# Fitting a minibinder to a flavin reductase

How can a small protein grip a surface where greasy side chains, charged groups and exposed backbone lie side by side? Covering the greasy parts risks cutting their polar neighbors off from water without offering them new partners. That was the problem at this site on an NAD(P)H-flavin reductase from Pseudomonadota.

Target sequence: MSGCDCTPEAHYPVGRDRGAKESEELRVIKLECQIVCVDAMSDDVFRVRLQAPDVACPYQAGQYVLLELESGEKPAFSLASSPVNWPQLELHVRVMAGNGLSGRVVERMQEGGSISLHVAAGDAVWQAPLDAEIPLIMLAASTGFSQAKSLVETALAEAVANPIYIYWGAREAADLYWSGLPELWASQHANVHFIPVVSDGLDSDDWQGRTGLVHEAVLADKHDLSRALVWACGSPGMVYAAFDAFTLEGLHKAQIFSDVFAYAPRD

Starting binder, 84 residues: MYTTKEFLDQDFVERTIKELEKKLKKETDPEKREEIEEAIEQLYLIADILEIRPYPDDEILEELKEKEGIDLEKLAEELERVLG

Backbone model:
């Protein structure tokens, strides 16, 4: 029903119950974006850079686009670019099956030209912290790094003084497809900390970093979660594991942001 | 015993793929090898959809059946045979 009549909950971000001004902030616009380049970041992850037309930036950091294929399919991709770089857009596409939907997306991007994007959806957006002592925790799994990248780059552009912790989890170390970028951020910004976590790291002779799941690494670092803001950028399994573990440790449900709560609610 | 709900868990799907790939390296029976390879292919298609899902579970289940031709109950039975 993605291309059909809209329902009251037509896949747009859920906003506050306020007047027409709030409704305008929830709109999604269809844009024809020029494909600039497609770079392989790993065996299965591609970085796609696009140029939007000369219009006002319609998205907030943390949001995702729906990419419209000629088939009518509209797969979703987090915007890996900060709005500060508008009209430059960036997507990270992981291809799990070459004959699957993501493979067709990459194939289409490699043909070049322009492509239709619906910009944008999702309510797990950047929110400026109330004071400089609030820890900002970015929890990312696999290509959830794309959403985290948009959020972190926006935080850095705003020059927030808050400690920023980037926990990036993957099954294998090779799946941390762009670890050099958060390493660079941490080297350039004293308040940025990068914690790569590999869940199958005990099976690898070469991995020397943190092992296990990203939420476990957060707990082990003993943050005061009652005062933190958390963006959880990943699958429903990762997000709900973090939600359950962190709320037991004092995180209120209003302190954690994820698209998962809207598209894959529990119960 | 596997349930269809487990196939909507990205971590479960990817771990199952890795387990099957390990088993495939040791399997010599051509018929069993083909069964394992088919299961792996289906799991990769499931994982691919899960990477880019903006939709509720029931819509994903319908897409897997209608567009990819994947019968999750049959896949669960196949995994039980192969992995035990």
């Amino acid at each position: 029903m993605s291309g059909c009549d809209c329902t009251p909950e037509a896949h747009y971000p859920v906003g506050r119950d306020r007047g027409a001004k709030e409704s305008e902030e929830l709109r999604v616009i269809k844009l024809e974006c020029q494909i600039v380049c497609v770079d392989a970041m790993s065996d299965d992850v591609f970085r796609v850079r696009l140029q939007a037309p000369d219009v006002a930036c319609p998205y907030q950091a943390g949001q995702y686009v729906l990419l419209e294929l000629e088939s009518g399919e509209k797969p979703a991709f987090s915007l890996a670019s900060s709005p500060v770089n508008w009209p430059q857009l960036e997507l990270h596409v992981r291809v799990m099956a070459g004959n699957g939907l993501s493979g067709r997306v990459v194939e289409r991007m490699q043909e070049g030209g322009s492509i239709s994007l619906h910009v944008a959806a999702g309510d797990a957006v950047w929110q400026a912290p109330l004071d400089a002592e609030i820890p900002l925790i970015m929890l990312a799994a696999s290509t959830g790094f794309s959403q985290a990248k948009s959020l972190v780059e926006t935080a850095l552009a705003e020059a927030v003084a808050n400690p920023i912790y980037i926990y990036w989890g993957a099954r294998e170390a090779a799946d941390l497809y762009w670890s050099g970028l958060p390493e660079l951020w941490a080297s350039q910004h004293a308040n940025v900390h990068f914690i790569p976590v590999v869940s199958d790291g005990l099976d690898s002779d070469d991995w020397q970093g943190r092992t296990g799941l990203v939420h476990e690494a957060v707990l082990a670092d003993k943050h005061d979660l009652s005062r933190a803001l958390v963006w959880a950028c990943g699958s429903p399994g990762m997000v709900y594991a973090a939600f359950d573990a962190f709320t037991l440790e004092g995180l209120h449900k209003a302190q954690i942001f994820s698209d998962v709560f809207a598209y894959a609610p529990r119960d | 015993m596997y349930t269809t709900k487990e196939f909507l868990d990205q971590d479960f799907v990817e771990r199952t793929i890795k387990e099957l790939e390990k088993k495939l390296k040791k399997e010599t029976d051509p018929e069993k090898r083909e069964e394992i390879e088919e299961a792996i292919e289906q799991l990769y298609l499931i994982a691919d959809i899960l990477e880019i899902r903006p939709y509720p579970d029931d819509e994903i289940l319908e897409e897997l059946k209608e567009k990819e031709g994947i019968d999750l109950e049959k896949l669960a039975e196949e995994l039980e045979r192969v992995l035990g």

Every structure and binding outcome here was computed, with predicted interfaces standing in for measurements.

In the starting model, the binder's third helix lay against the target's Arg94 to Ser102 stretch, and the following loop ran past the target's Ala76 and Tyr263. A script chose swaps in the binder, and each mutant was compared with the parent, the best design so far. Swaps were carried forward only when a mutant displaced the parent.

## 1. Y44M, D48E, P56V

Predicted affinity fell sharply. In the parent's third helix, Tyr44 rested on the target's Met96, while Asp48 hydrogen-bonded to the target's backbone at Met96, Ala97, Leu101 and Ser102, and to the Ser102 side chain. Loop residue Pro56 only grazed the target. Glutamate's extra carbon may have disturbed that close fit, but the mutant could not be placed reliably enough to tell.

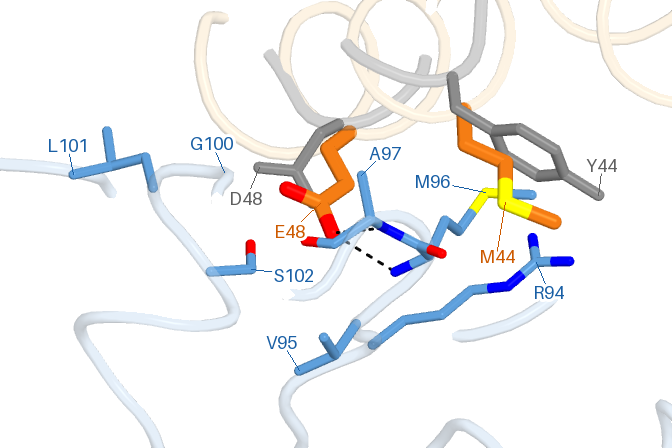
D48E and Y44M near the target's Met96, Ala97 and Ser102, with old side chains in gray, new ones in orange and target residues in blue. Only one of the repeated predictions is pictured each time, with dashes for its possible hydrogen bonds; only those that persist from model to model count as bonds in the text.

## 2. D48N, E51F, Y55W

The modelled interaction got much weaker. Asparagine kept the size of Asp48 but removed its charge. Phenylalanine could not reproduce helical Glu51's salt bridge to the target's Arg94 or its hydrogen bond to Thr143. In the loop, Tyr55 had bonded to the backbone of the target's Lys74. With no trustworthy binding position, the causes remained tangled.

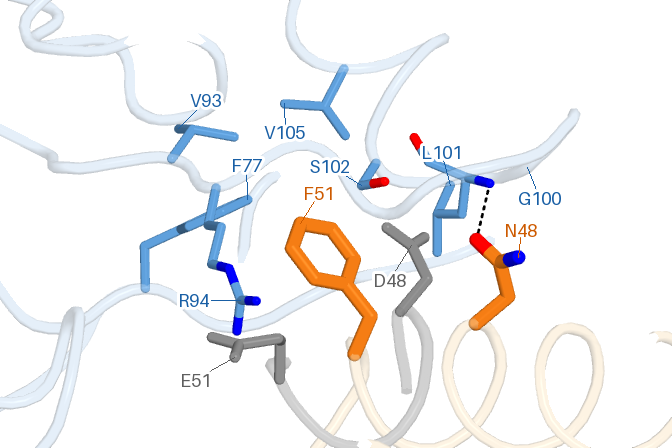
D48N and E51F beside the target's Phe77, Arg94 and Ser102.

## 3. Y44F, I52F

Computed binding went down. Phe44 covered the target's Met96 as tyrosine had. At the end of the third helix, Ile52 had nestled against the target's Pro75, Phe77 and Leu101, and Phe52 traded Leu101 for Val93 and Ser102. The rigid ring perhaps suited this hydrophobic patch less well, though the missing tyrosine hydroxyl could also have mattered.

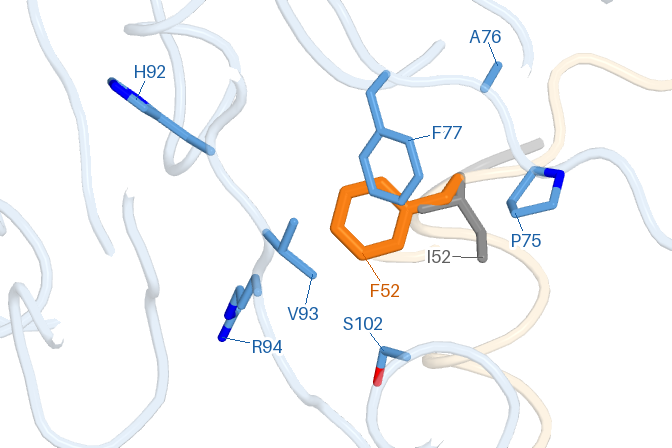
I52F among the target's Pro75, Phe77, Val93 and Ser102.

## 4. L45T, P54Q, P56V

These swaps were predicted to weaken binding greatly. The smaller Thr45 gave up leucine's hold on the target's Ala97 and Asn99. Flexible, polar Gln54 lost proline's packing against the target's Leu66 and Ala76, and Val56 remained peripheral. The binder shifted, losing Glu51's salt bridge and some of Asp48's backbone bonds, so the lost packing may have been bracing the polar contacts.

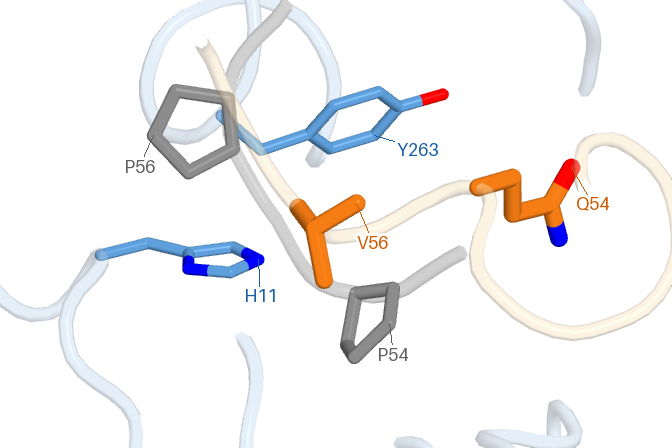
P54Q and P56V near the target's His11 and Tyr263, with the parent overlaid on the mutant's pose.

## 5. L45I, E51R, K67R

Predicted affinity dropped steeply. Arg51 put a positive charge where glutamate had paired with the target's Arg94, making repulsion a plausible cause. Ile45 reshaped a packing residue, and Arg67 replaced a fourth-helix lysine that hardly reached the target. No dependable complex emerged to test that explanation.

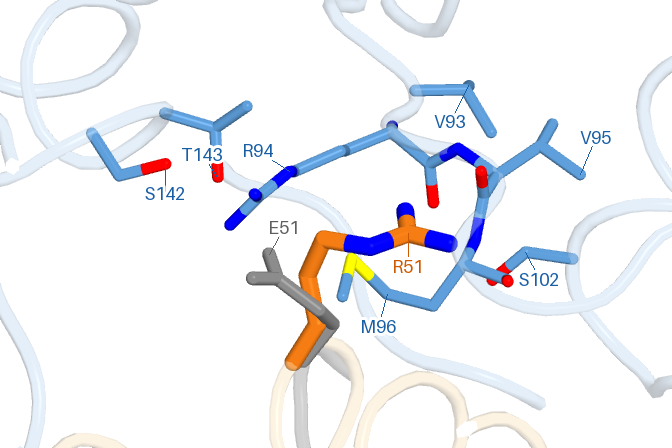
E51R near the target's Arg94, Met96 and Thr143, with the mutant overlaid on the parent's pose.

## 6. Y55L, E63Q, K67R

The modelled interaction weakened. Leu55 lacked tyrosine's hydrogen bond to the backbone of the target's Lys74. The fourth helix looked more comfortable: Gln63 removed a negative charge near the target's Glu73, Arg67 leaned on that residue, and Glu68 gained a salt bridge to the target's Arg104. The contacts did not clearly account for the decline.

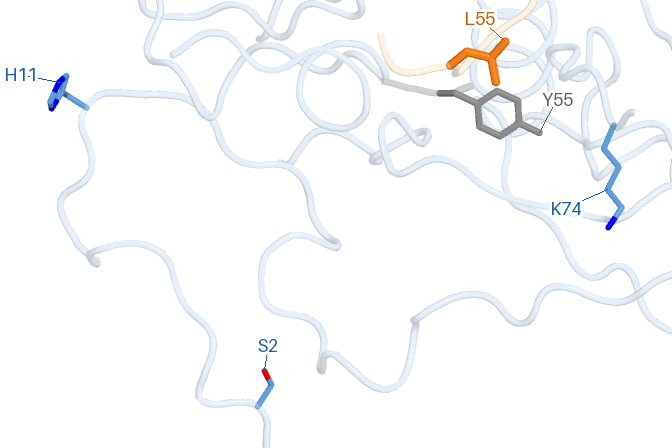
Y55L with the target's Ser2, His11 and Lys74.

## 7. I52N, K67E

This pair was predicted to weaken binding. Asn52 kept the backbone hydrogen bond to the target's Ala76 and still touched Phe77, but let go of Pro75 and Leu101. Glu67 brought another negative charge near the target's Glu73. Poorer hydrophobic cover and repulsion could both have contributed.

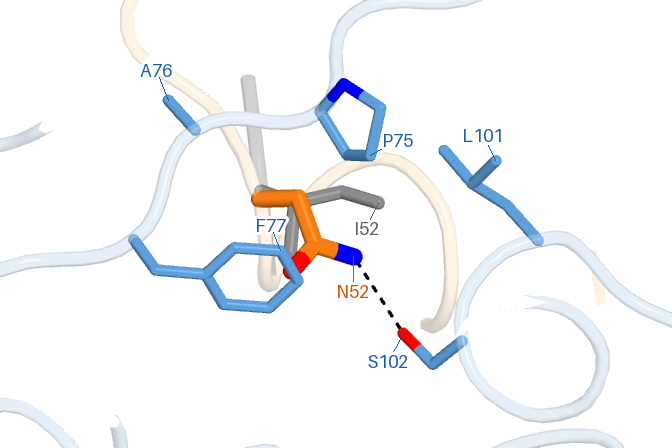
I52N facing the target's Pro75, Ala76, Phe77 and Leu101.

## 8. Y44W, L45Y, P54F

Computed binding declined. Trp44 stayed on the target's Met96, Tyr45 kept Asn99 but lost Ala97, and Phe54 reached the target's Tyr64 and Tyr263 alongside Ala76. Meanwhile, the binder's Asp48 lost its bonds to the Met96 and Ala97 backbone. The bulkier rings may have pushed it out of position.

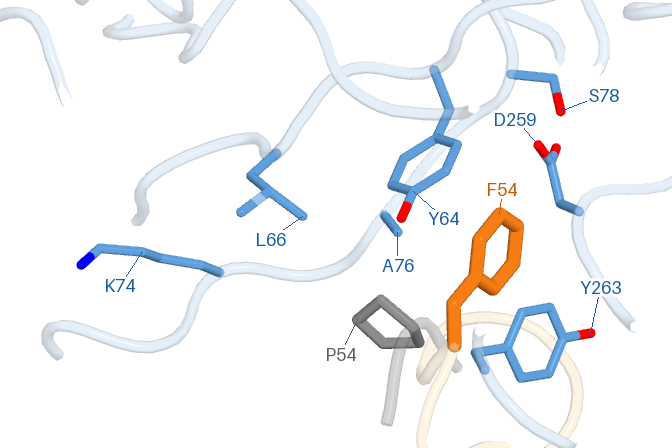
P54F among the target's Tyr64, Ala76 and Tyr263.

## 9. K18F, D48Y

Predicted affinity plunged. Phe18 removed the second-helix lysine that had paired with the target's Glu172, and Tyr48 put a large ring where a compact carboxylate had met the target's backbone. Crowding was a reasonable suspect, although the mutant's placement was too uncertain to show it.

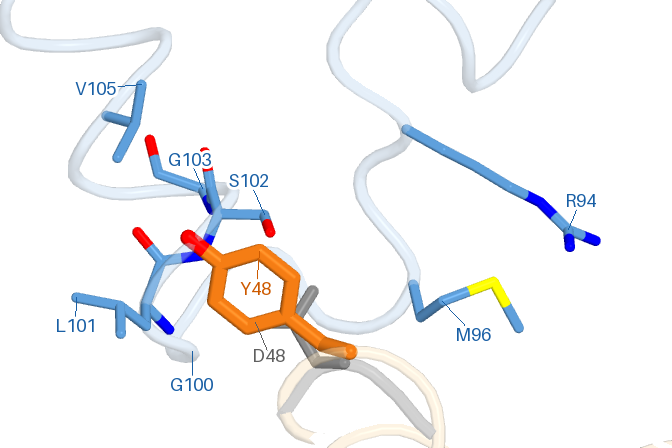
D48Y near the target's Met96, Leu101 and Ser102, with the mutant overlaid on the parent's pose.

## 10. P54H, P56N

The modelled interaction got stronger, and this mutant became the parent. His54 packed against the target's Tyr64, Ala76 and Tyr263, giving up proline's contact with Leu66. Asn56 formed a backbone-to-backbone hydrogen bond with Tyr263, which Pro56 had only brushed. Removing prolines frees backbone NH groups and may have let the loop settle, outweighing lost contacts at the binder's Leu45 and Asp48. Phe54 had reached the same target residues in mutant 8, so ring packing alone was no guarantee.

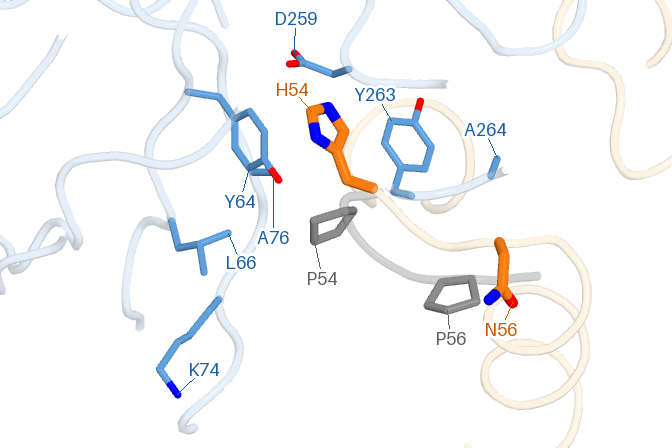
P54H and P56N beside the target's Tyr64, Ala76 and Tyr263.

## 11. E41D, E51L, Y55D

Computed binding went far down. Leu51 still lay against the target's Arg94 and Met96, but without glutamate's salt bridge or its bond to Thr143. Positions 41 and 55 had only skimmed the target in this parent, and the aspartates added no firm contact. The size of the drop had no obvious explanation.

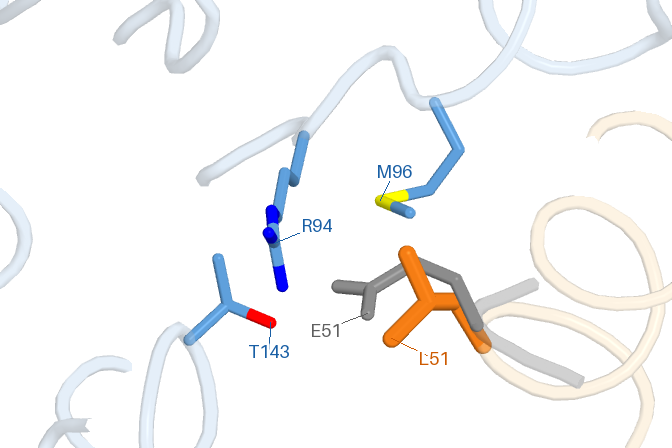
E51L beside the target's Arg94, Met96 and Thr143.

## 12. E37K, E51I, I52N

Predicted affinity fell. Position 37, in the third helix, had no lasting target contact before or after. Ile51 preserved glutamate's packing but not its polar bonds. Asn52 held only the target's Phe77, losing Pro75, Leu101, Ser102 and the Ala76 backbone bond. As in mutant 7, a polar amide seemed a poor match for that patch.

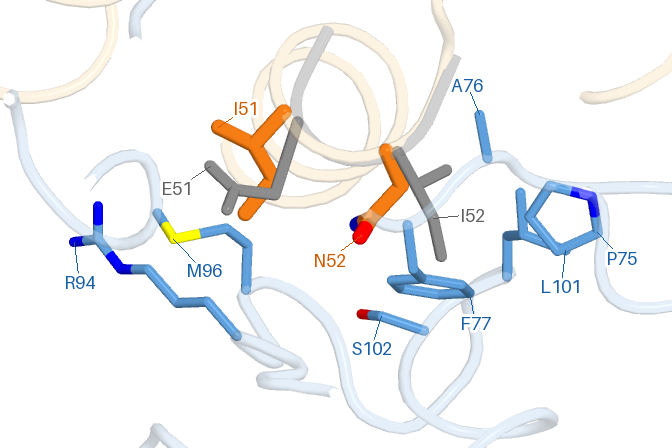
I52N and E51I near the target's Phe77, Arg94 and Met96.

## 13. E51M, R53S, Y55W

These swaps were predicted to strengthen binding, and the mutant took over as parent. Met51 packed on the target's Arg94 and Met96 without glutamate's polar bonds. Ser53, in the loop, gave up arginine's salt bridge to the target's Glu73, and Trp55 lightly touched its Lys74, Pro75 and Leu101.

The binder shifted. Its Lys18 paired with the target's Asp200 and its Asp48 regained the Met96 backbone bond, while its Glu14 lost contacts. Flexible methionine may have accommodated this arrangement better than branched leucine or isoleucine, but no swap could be credited alone.

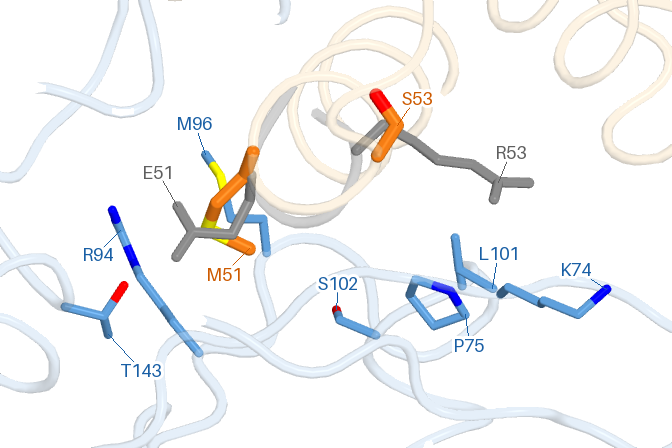
E51M and R53S with the target's Lys74, Arg94 and Met96.

## 14. L45I, S53R

Computed binding held about level, so the parent stayed. Arg53 restored the salt bridge to the target's Glu73, while Ile45 lost leucine's packing on Ala97 and Asn99. The binder moved again, undoing the Lys18 and Asp48 gains just described but recovering Glu14's salt bridge to the target's Arg94. Gains and losses may have cancelled, and Ser53 did not appear essential.

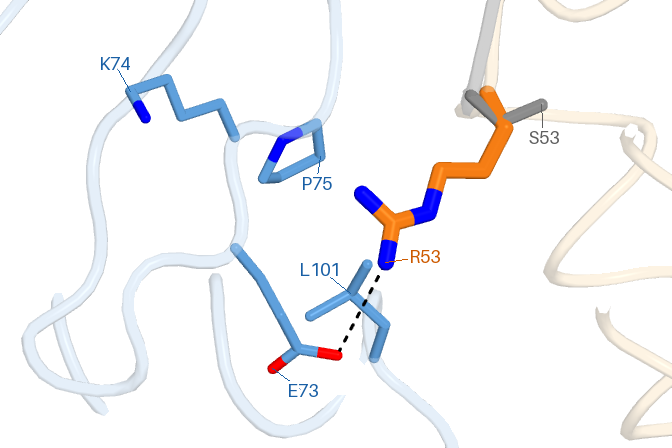
S53R near the target's Glu73, Lys74 and Pro75.

## 15. K18G, D48E, K67H

The modelled interaction became far weaker. Gly18 lost the salt bridge to the target's Asp200, and glycine also tends to loosen helices. His67 settled against the target's Glu73, which lysine had scarcely reached. Glu48 kept aspartate's hydrogen bonds and added one to the target's Ala97 backbone, so any cost there was not a matter of missing bonds.

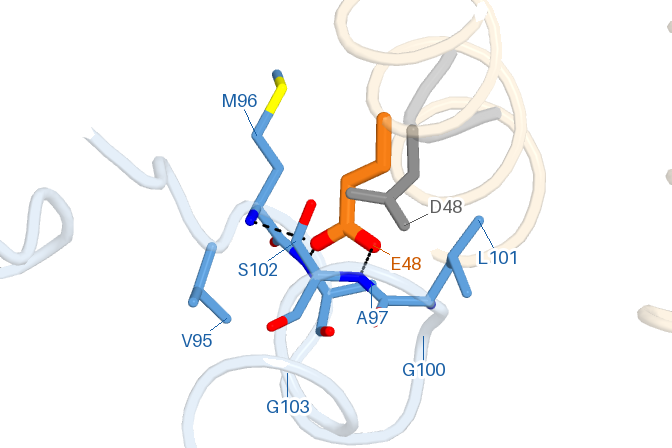
D48E beside the target's Met96, Ala97, Leu101 and Ser102.

## What this target wants

Mutant 13 was the best design overall, carrying E51M, R53S, P54H, Y55W and P56N. Its interface was modelled with confidence, and its predicted affinity exceeded the starting binder's.

Final sequence: MYTTKEFLDQDFVERTIKELEKKLKKETDPEKREEIEEAIEQLYLIADILMISHWNDDEILEELKEKEGIDLEKLAEELERVLG

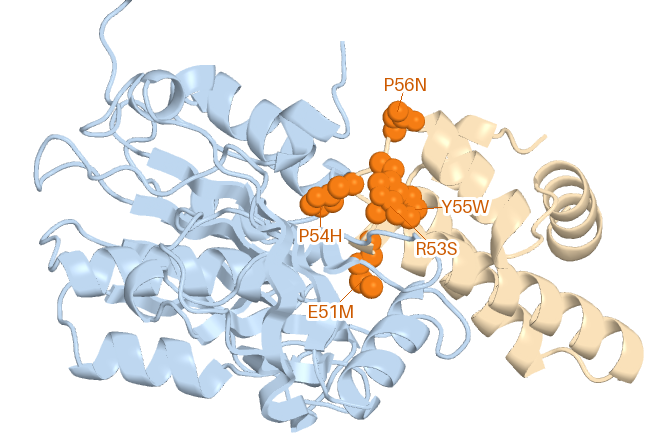
The whole final complex, with the target in pale blue, the binder in pale orange and side chains that differ from the start as orange spheres.

The predictions favored a short carboxylate at binder position 48, facing the target's backbone around Met96, Leu101 and Ser102. Every mutant that replaced Asp48 had much lower predicted affinity, though each carried other swaps. They also favored a branched hydrophobe, Ile52, on the target's Pro75, Phe77 and Leu101.

Around those anchors, the best model used Tyr44 and flexible Met51 to cover the target's Met96, Leu45 against its Ala97 and Asn99, and His54 against its Tyr64 and Tyr263. His54 arrived with Asn56, whose backbone bond was not among the final contacts. At the edges, the binder's Lys18 paired with the target's Asp200, and its Glu63 and Glu68 with Arg104.

The predictions argued against changing Asp48, putting asparagine or phenylalanine at 52, or stripping the side chain from 18. More tentatively, they discouraged extra bulk at 44 and 45, positive charge facing the target's Arg94, and further negative charge beside its Glu73.